# Reading a nanobody interface with DndE, mutant by mutant

The target is DndE, a bacterial protein involved in the sulfur modification of DNA. The site in question is mostly helical, with a few loop residues, and mixes hydrophobic side chains with polar and charged ones.

Target sequence: MSIEHIKLSQKERENLIRLKRLTGIKNWNTLCRWAFCISLANPDKPRRSKIVSDSSLEMTWKVFGGKHHEIYTALLIHRCRQDGIELNDEKMMEQFRYHLKRGIDTLTMDREIKSIDGLHSRALEDEAT

Starting nanobody (VHH): QVQLQESGGGLVQAGGSLRLSCTTSGRTSGILLLSWFRQAPGEEREFVGAIFVRNGYTYYADSVKGRFTISRDNAKNTFYLQMNSLKTEDTAVYYCAATRFAGDLGRPEVYDYWGQGTQVTVSS

Predicted structure:
């Protein structure tokens, strides 16, 4: 079971551009990892929504997850099991996209995001692996 | 803004058990993740495991899976590292850490808040 490729909606891309400005984080994958984990921390199941993939913003799973991409795979599987989701590639991709969208929306609405110290120093490039 | 304090370190025989505690205080709202790292002399800090604050999910480094368990007591603002079947190579200073930001979770640079560390020594 694996996710290989991620392609985002235009709305997600626009919100990530806003987040880049607010945080100074340069890398799309860093913001996407943050958004994904924000959604995982929410105890409510993410709402089902139409998955839209109409932007030029795309990346492989390994680019998304960086050096320790296996952590994010394990987190997704664990969350899907907790939520009673059938573990197959199609369902895992759907759940990932629901979480990513919710996380981006949550960060975009968060008034405290620009007061988080040290975000720039933590936005390191994932060049190895 | 967030203060972390480890306790519970000490000397233990190989094969034994030890439980570390990390007490959190200050502005803890929005903390996404609480993690344990360790550092042996002459080495870089190594990720040990983490717990997601809101849902209790845990993740462990391969070197400690099945031997170490992370848990949390929200009433005491404390999270724990239960270490079983200890080996001499587990000897290190253990640090707890916290972040509101989830870059590469295995990298120490992601974490803003650190405890002072507690020494764990495993003798043969």
């Amino acid at each position: 079971m694996s996710i290989e490729h991620i392609k985002l909606s235009q709305k997600e891309r626009e919100n990530l551009i806003r987040l880049k400005r607010l945080t100074g984080i340069k890398n799309w994958n860093t913001l996407c990892r943050w958004a994904f984990c924000i959604s995982l921390a929410n105890p409510d199941k993410p709402r089902r929504s139409k998955i839209v993939s109409d932007s030029s913003l795309e990346m492989t799973w390994k680019v998304f997850g960086g050096k320790h991409h296996e952590i994010y795979t394990a987190l997704l599987i664990h969350r899907c099991r907790q939520d009673g989701i059938e573990l197959n590639d199609e369902k895992m991709m759907e759940q990932f996209r629901y979480h990513l969208k919710r996380g981006i929306d949550t960060l975009t609405m968060d008034r405290e995001i620009k007061s988080i110290d040290g975000l720039h120093s933590r936005a390191l490039e994932d060049e190895a692996t | 803004q967030v203060q972390l304090q480890e306790s519970g370190g000490g000397l233990v025989q190989a094969g034994g058990s030890l439980r570390l505690s990390c007490t959190t205080s200050g502005r803890t709202s929005g903390i996404l993740l609480l993690s344990w790292f360790r550092q042996a002399p002459g080495e870089e800090r190594e990720f040990v495991g983490a717990i997601f604050v809101r849902n209790g999910y845990t993740y462990y480094a391969d070197s400690v899976k099945g031997r170490f368990t992370i848990s949390r007591d929200n009433a005491k603002n404390t999270f724990y590292l239960q270490m079983n079947s200890l080996k001499t190579e587990d000897t290190a200073v253990y640090y707890c850490a916290a972040t509101r930001f989830a870059g590469d979770l295995g990298r120490p640079e992601v974490y803003d808040y650190w405890g002072q560390g507690t020494q764990v020594t495993v003798s043969s």

Numbering runs sequentially along each chain and follows no antibody scheme. No experiment stands behind the structures or binding outcomes here; all are predictions. Each mutant is built on the running best, initially the starting nanobody, which the model cannot place reliably on DndE.

## Mutant 1: F52->Y

This substitution adds a hydroxyl to a CDR2 ring that has no dependable contacts yet. The variant is predicted to bind less avidly than the running best, so F52 stays. Its placement is also uncertain, leaving no contacts to explain the drop.

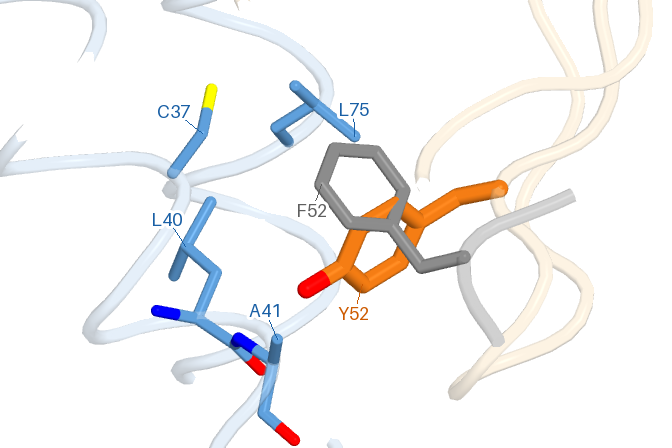
F52->Y, with the old side chain in gray, the new one in orange and target C37, L40, A41 and L75 in blue. These views use one predicted model apiece and draw its polar contacts as dashes; the text goes by what most predictions agree on, which may be fewer bonds.

## Mutant 2: Y59->N

Y59 in CDR2, likewise without known partners, trades its ring for a small amide. The model says this weakens the interface, and Y59 is retained. There is still no settled binding mode, so blaming the lost aromatic surface would be a guess.

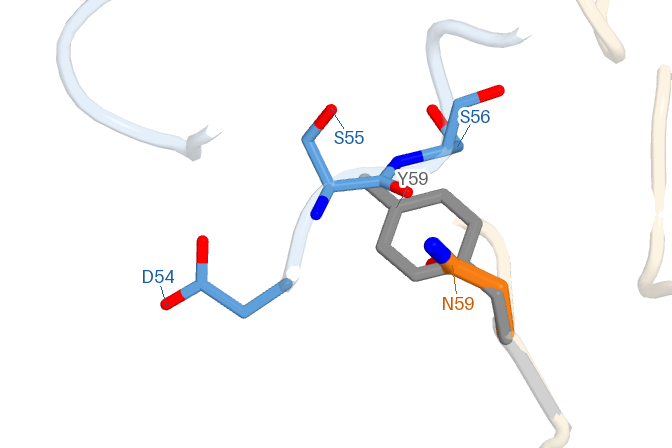
Y59->N near target D54, S55 and S56, with the old binder laid onto the new pose.

## Mutant 3: Y57->I

Another CDR2 tyrosine with no assignable contacts becomes a compact, branched hydrophobe. In the prediction, Y57->I behaves as an improved binder, and it becomes the running best.

A credible complex now emerges, with I57 resting against target L75 and H78. Isoleucine probably fits this helical surface better than the longer tyrosine, and it has no hydroxyl needing a partner.

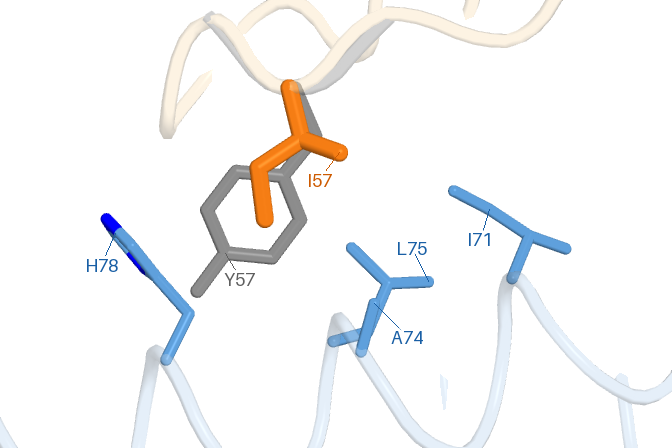
Y57->I near target I71, A74, L75 and H78, with the old binder laid onto the new pose.

## Mutant 4: G103->L

G103 in CDR3, whose backbone hydrogen-bonds to target R33, receives a leucine side chain. The variant is expected to bind far less avidly than the running best and is dropped.

The complex is no longer well defined. Glycine fits tight spaces and allows backbone angles that other residues resist, and either property could matter here.

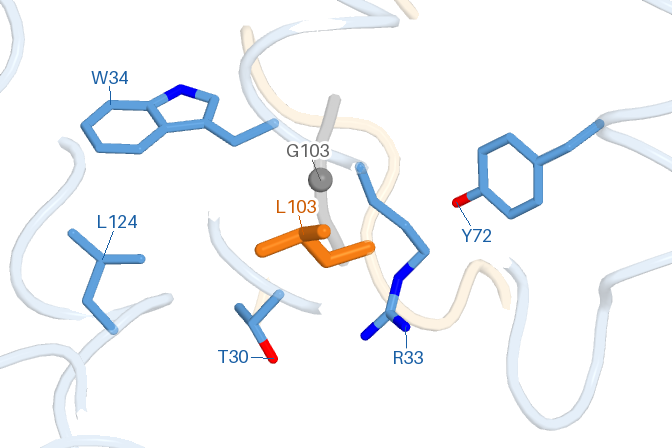
G103->L among target T30, R33, W34 and Y72.

## Mutant 5: L32->W

L32 in CDR1 lies against target I38, and tryptophan offers a much larger hydrophobic surface. The model says L32->W severely weakens the interface, so it is discarded. No trustworthy pose remains, perhaps because the rigid indole needs more room than this spot provides.

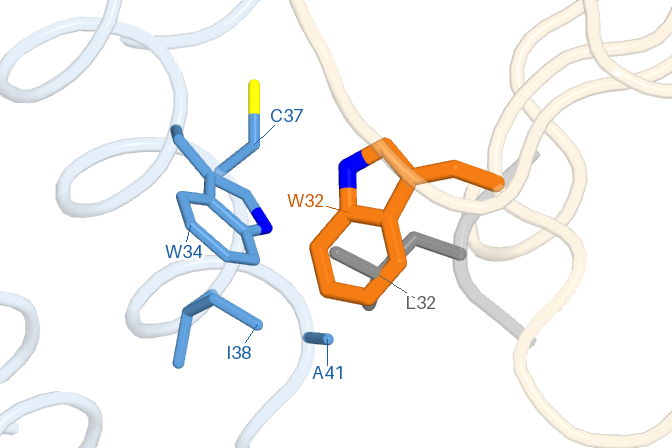
L32->W beside target W34, C37, I38 and A41.

## Mutant 6: G103->F

Here a flat aromatic residue replaces the glycine that hydrogen-bonds to target R33. G103->F is computed to be a badly compromised binder, and glycine stays. As with leucine, the placement becomes unreliable, suggesting that the shape of the added bulk makes little difference.

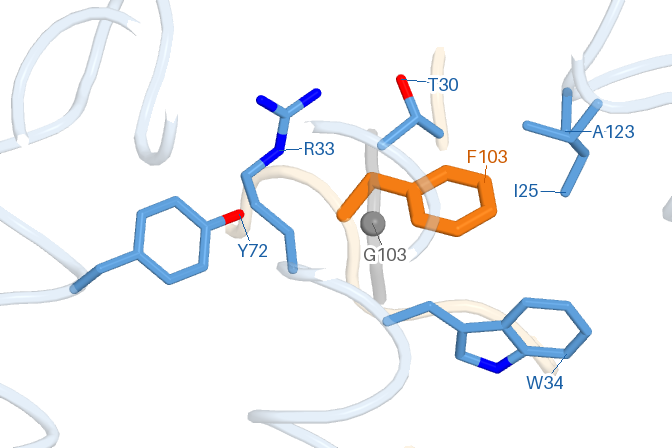
G103->F among target I25, T30, R33, W34 and Y72.

## Mutant 7: L32->R and D112->N

Binder L32, in contact with target I38, becomes positively charged, while CDR3 D112, which only grazes target H120, loses its negative charge. The variant is predicted to bind far less avidly than the running best, and neither substitution is kept.

The model finds no convincing arrangement. Putting a charge against isoleucine is a plausible cause, but the two effects cannot be separated.

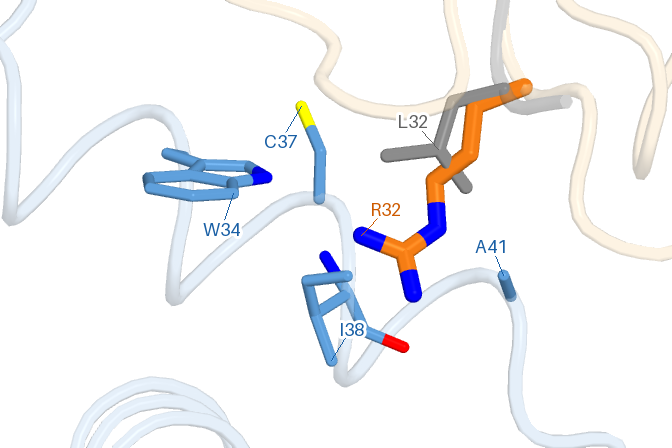
L32->R near target W34, C37, I38 and A41, with the variant laid onto the earlier design's pose.

## Mutant 8: D104->W

D104 in CDR3, in marginal contact with target R33, becomes tryptophan. The model says this greatly weakens the interface, so D104 remains.

The pose turns uncertain, which so faint a contact does not explain. Aspartate may support the loop's shape or complement the nearby positive charge, or tryptophan may simply be too large.

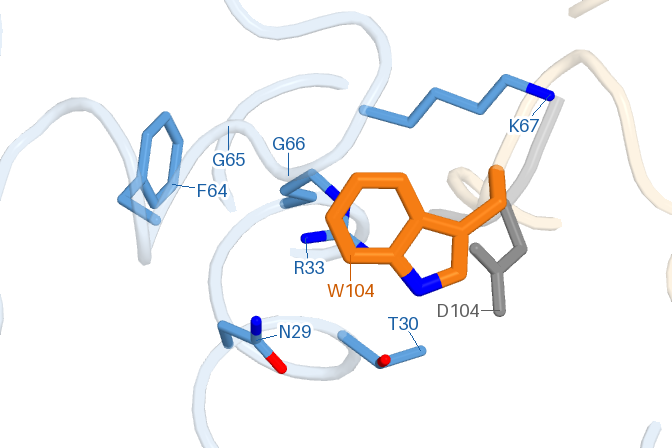
D104->W near target N29, T30, R33 and F64, with the variant laid onto the earlier design's pose.

## Mutant 9: L32->I and V110->Y

Binder L32, against target I38, changes to its isomer, and CDR3 V110, which brushes target H120, becomes tyrosine. The pair behaves as an improved binder in the model, and both substitutions carry forward.

I32 preserves the contact with target I38, while Y110 lies against target L119. The tyrosine's longer reach may help, as may isoleucine's different branching, but neither is tested alone.

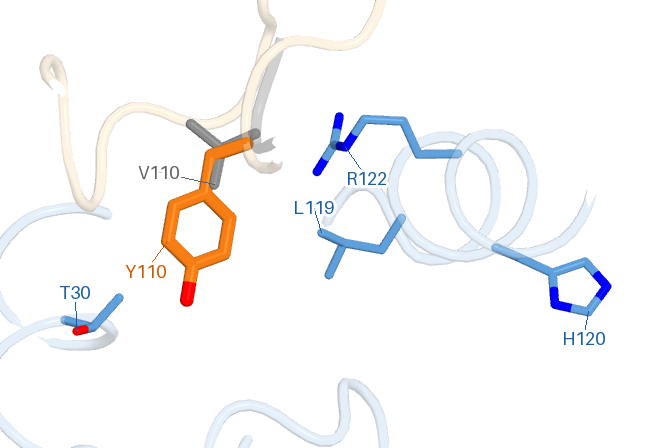
V110->Y with target T30, L119, H120 and R122.

## Mutant 10: R54->T

R54 in CDR2 leans on target A41 and P43, and threonine shortens it and removes its charge. The variant is expected to bind less avidly than the running best, so R54 stays.

T54 still meets target A41 but no longer P43. Reach is the likely issue, since arginine's long hydrocarbon stem can serve as a packing surface.

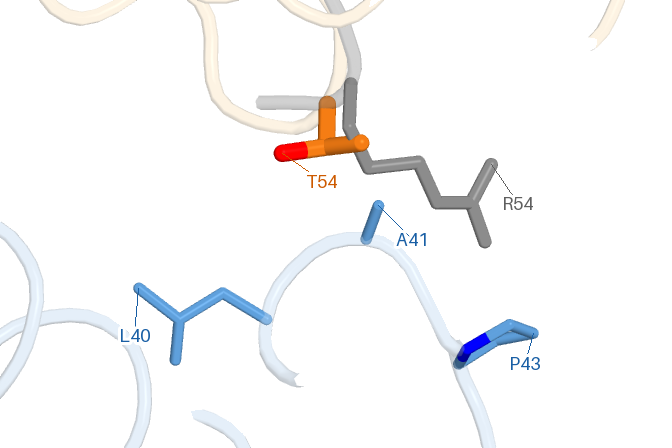
R54->T beside target L40, A41 and P43.

## Mutant 11: Y111->Q

Y111 in CDR3, which just skims target R122, becomes glutamine. The model says Y111->Q strengthens the interface, making this the running best.

Q111 has no persistent target contact. Elsewhere in CDR3, however, R100 gains a salt bridge to target D110, and L105 settles against target Y72. The benefit seems indirect: removing the ring may let the loop seat itself better.

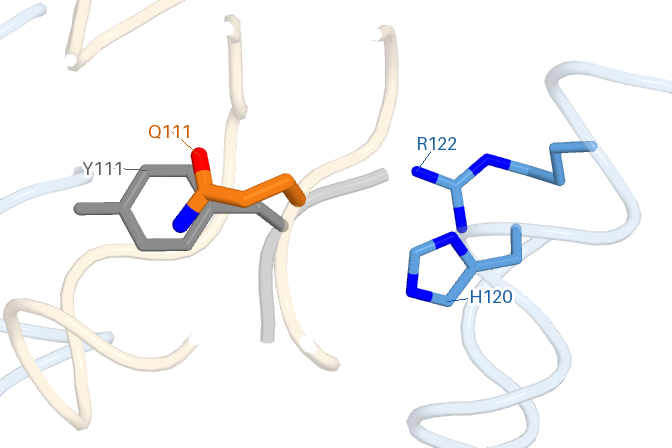
Y111->Q near target H120 and R122.

## Mutant 12: A102->P

Proline replaces CDR3 A102, which touches target C37 and hydrogen-bonds through its backbone to target Y72. A102->P is modelled as a severely compromised binder and is set aside.

P102 keeps both interactions, but binder L105 loses its packing against target Y72. Proline's constrained backbone may shift the neighboring part of the loop, though that contact alone may not account for so large a drop.

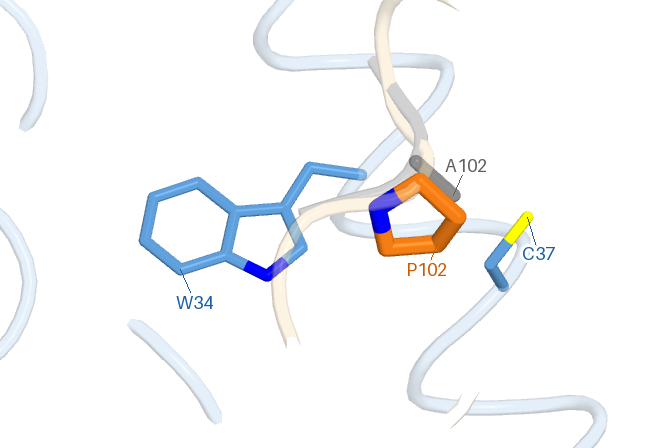
A102->P beside target W34 and C37.

## Mutant 13: R100->F

Binder R100, salt-bridged to target D110, becomes an uncharged aromatic. The variant is predicted to bind far less avidly than the running best, so arginine is retained.

The nanobody loses its well-defined position. Phenylalanine cannot pair with a carboxylate, and it probably suits the acidic patch around target D110 and E112 poorly.

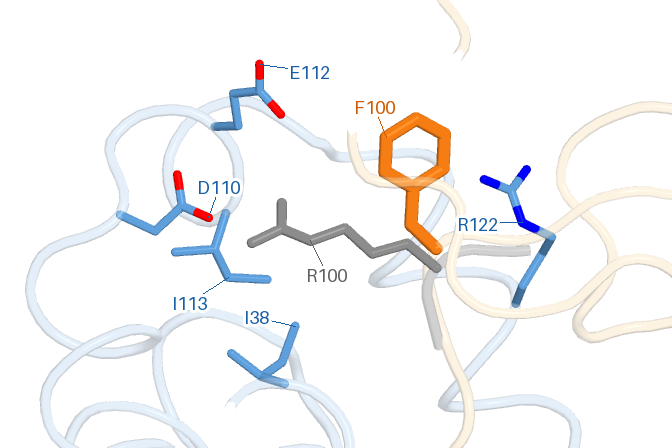
R100->F among target I38, D110, E112 and I113.

## Mutant 14: G103->F

This substitution returns in a binder that now carries I32, Y110 and Q111, with G103 still hydrogen-bonded to target R33. The model says it sharply weakens the interface, and it is dropped. Again no dependable pose results, so the intervening changes apparently do nothing to accommodate the ring.

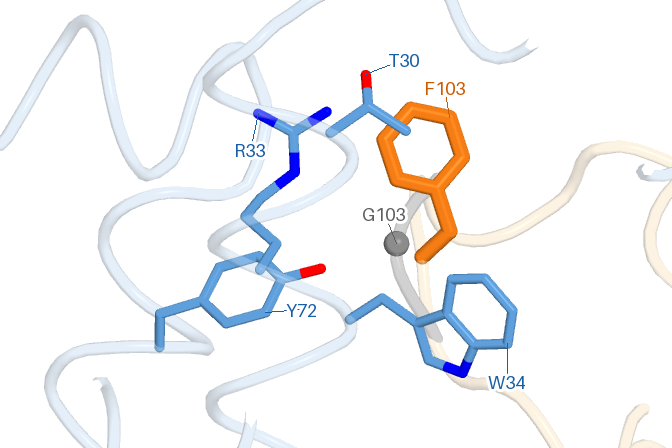
G103->F near target T30, R33, W34 and Y72, with the variant laid onto the earlier design's pose.

## Mutant 15: G103->Q

Glutamine puts a flexible, polar side chain at the same backbone contact with target R33. In the prediction, G103->Q behaves as a much poorer binder, and glycine stays.

The binding mode is unresolved. With aliphatic, aromatic and polar replacements faring alike, the constraint is probably space or backbone geometry.

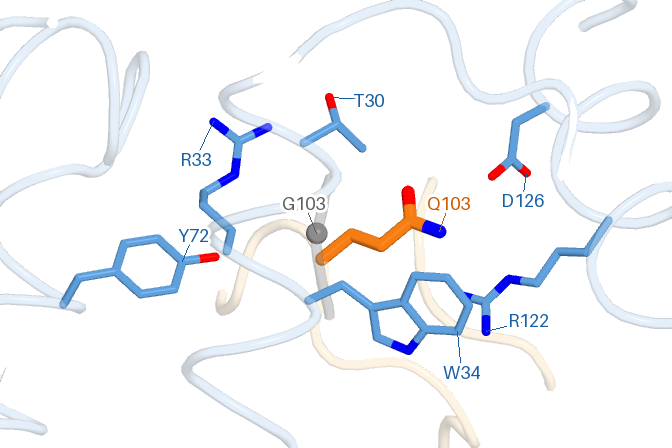
G103->Q among target T30, R33, W34 and Y72.

## Mutant 16: N55->D

N55 in CDR2 rests against target H78, and aspartate adds a negative charge at nearly the same size. The variant is predicted to bind more avidly than the running best and is kept.

D55 contacts target L75 and makes a backbone hydrogen bond to target H78, while binder R54 gains a hydrogen bond to target Q82. This suggests a small repositioning of the CDR2 turn, as no salt bridge to the new carboxylate appears.

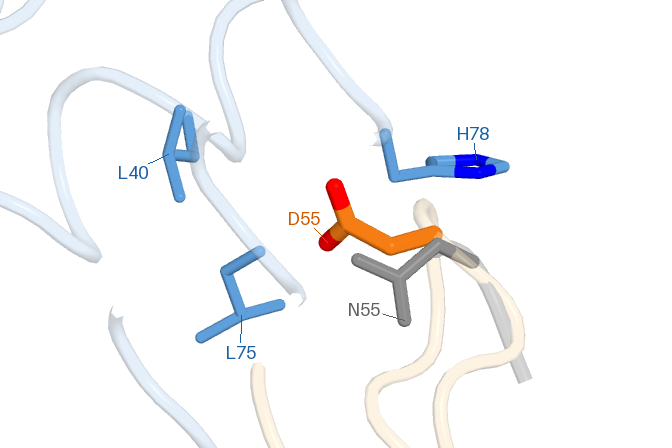
N55->D with target L40, L75 and H78.

## What DndE wants from a binder

The best design overall is mutant 16, which combines L32->I, N55->D, Y57->I, V110->Y and Y111->Q. It has a confidently modelled interface and is predicted to bind far better than the starting nanobody.

Final sequence: QVQLQESGGGLVQAGGSLRLSCTTSGRTSGIILLSWFRQAPGEEREFVGAIFVRDGITYYADSVKGRFTISRDNAKNTFYLQMNSLKTEDTAVYYCAATRFAGDLGRPEYQDYWGQGTQVTVSS

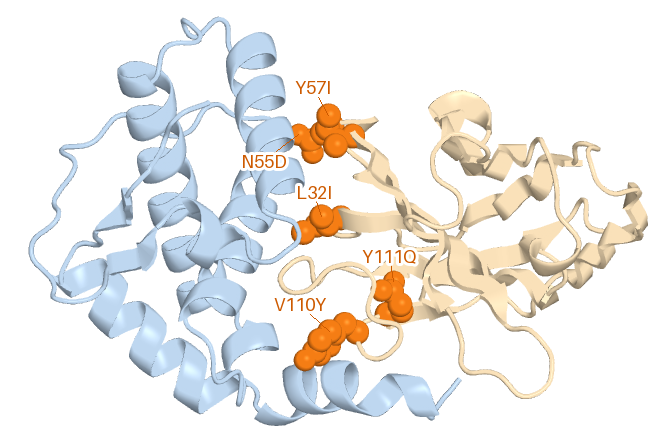
The whole final complex, with the target in pale blue, the binder in pale orange and the side chains that differ from the start as orange spheres.

The predictions favor hydrophobic CDR2 side chains along the target helix bearing I71, L75 and H78. Binder F52 covers I71 and L75, I57 meets L75 and H78, and Y59 adds to the packing at I71. Beside them, the model prefers aspartate at 55 and a long side chain at 54, where arginine reaches target A41, P43 and Q82 despite lying near the like charge of target R79. In CDR1, it favors a medium aliphatic residue at 32, facing target C37 and I38.

In CDR3, the favored arrangement has a positive R100 paired with target D110, its backbone hydrogen-bonded to target W34. Binder F101, never varied here, lays its ring against target I25, T30 and W34, while binder L105 covers target H68, I71 and Y72. Between them, the small A102 and G103 make backbone hydrogen bonds to target Y72 and R33, respectively. At the edge, glutamine is preferred to tyrosine at 111, and Y110 is supported only in combination with I32.

The predictions argue most strongly against bulk at 103, proline at 102, tryptophan at 32 or 104, and trading the charge at 100 for an aromatic ring.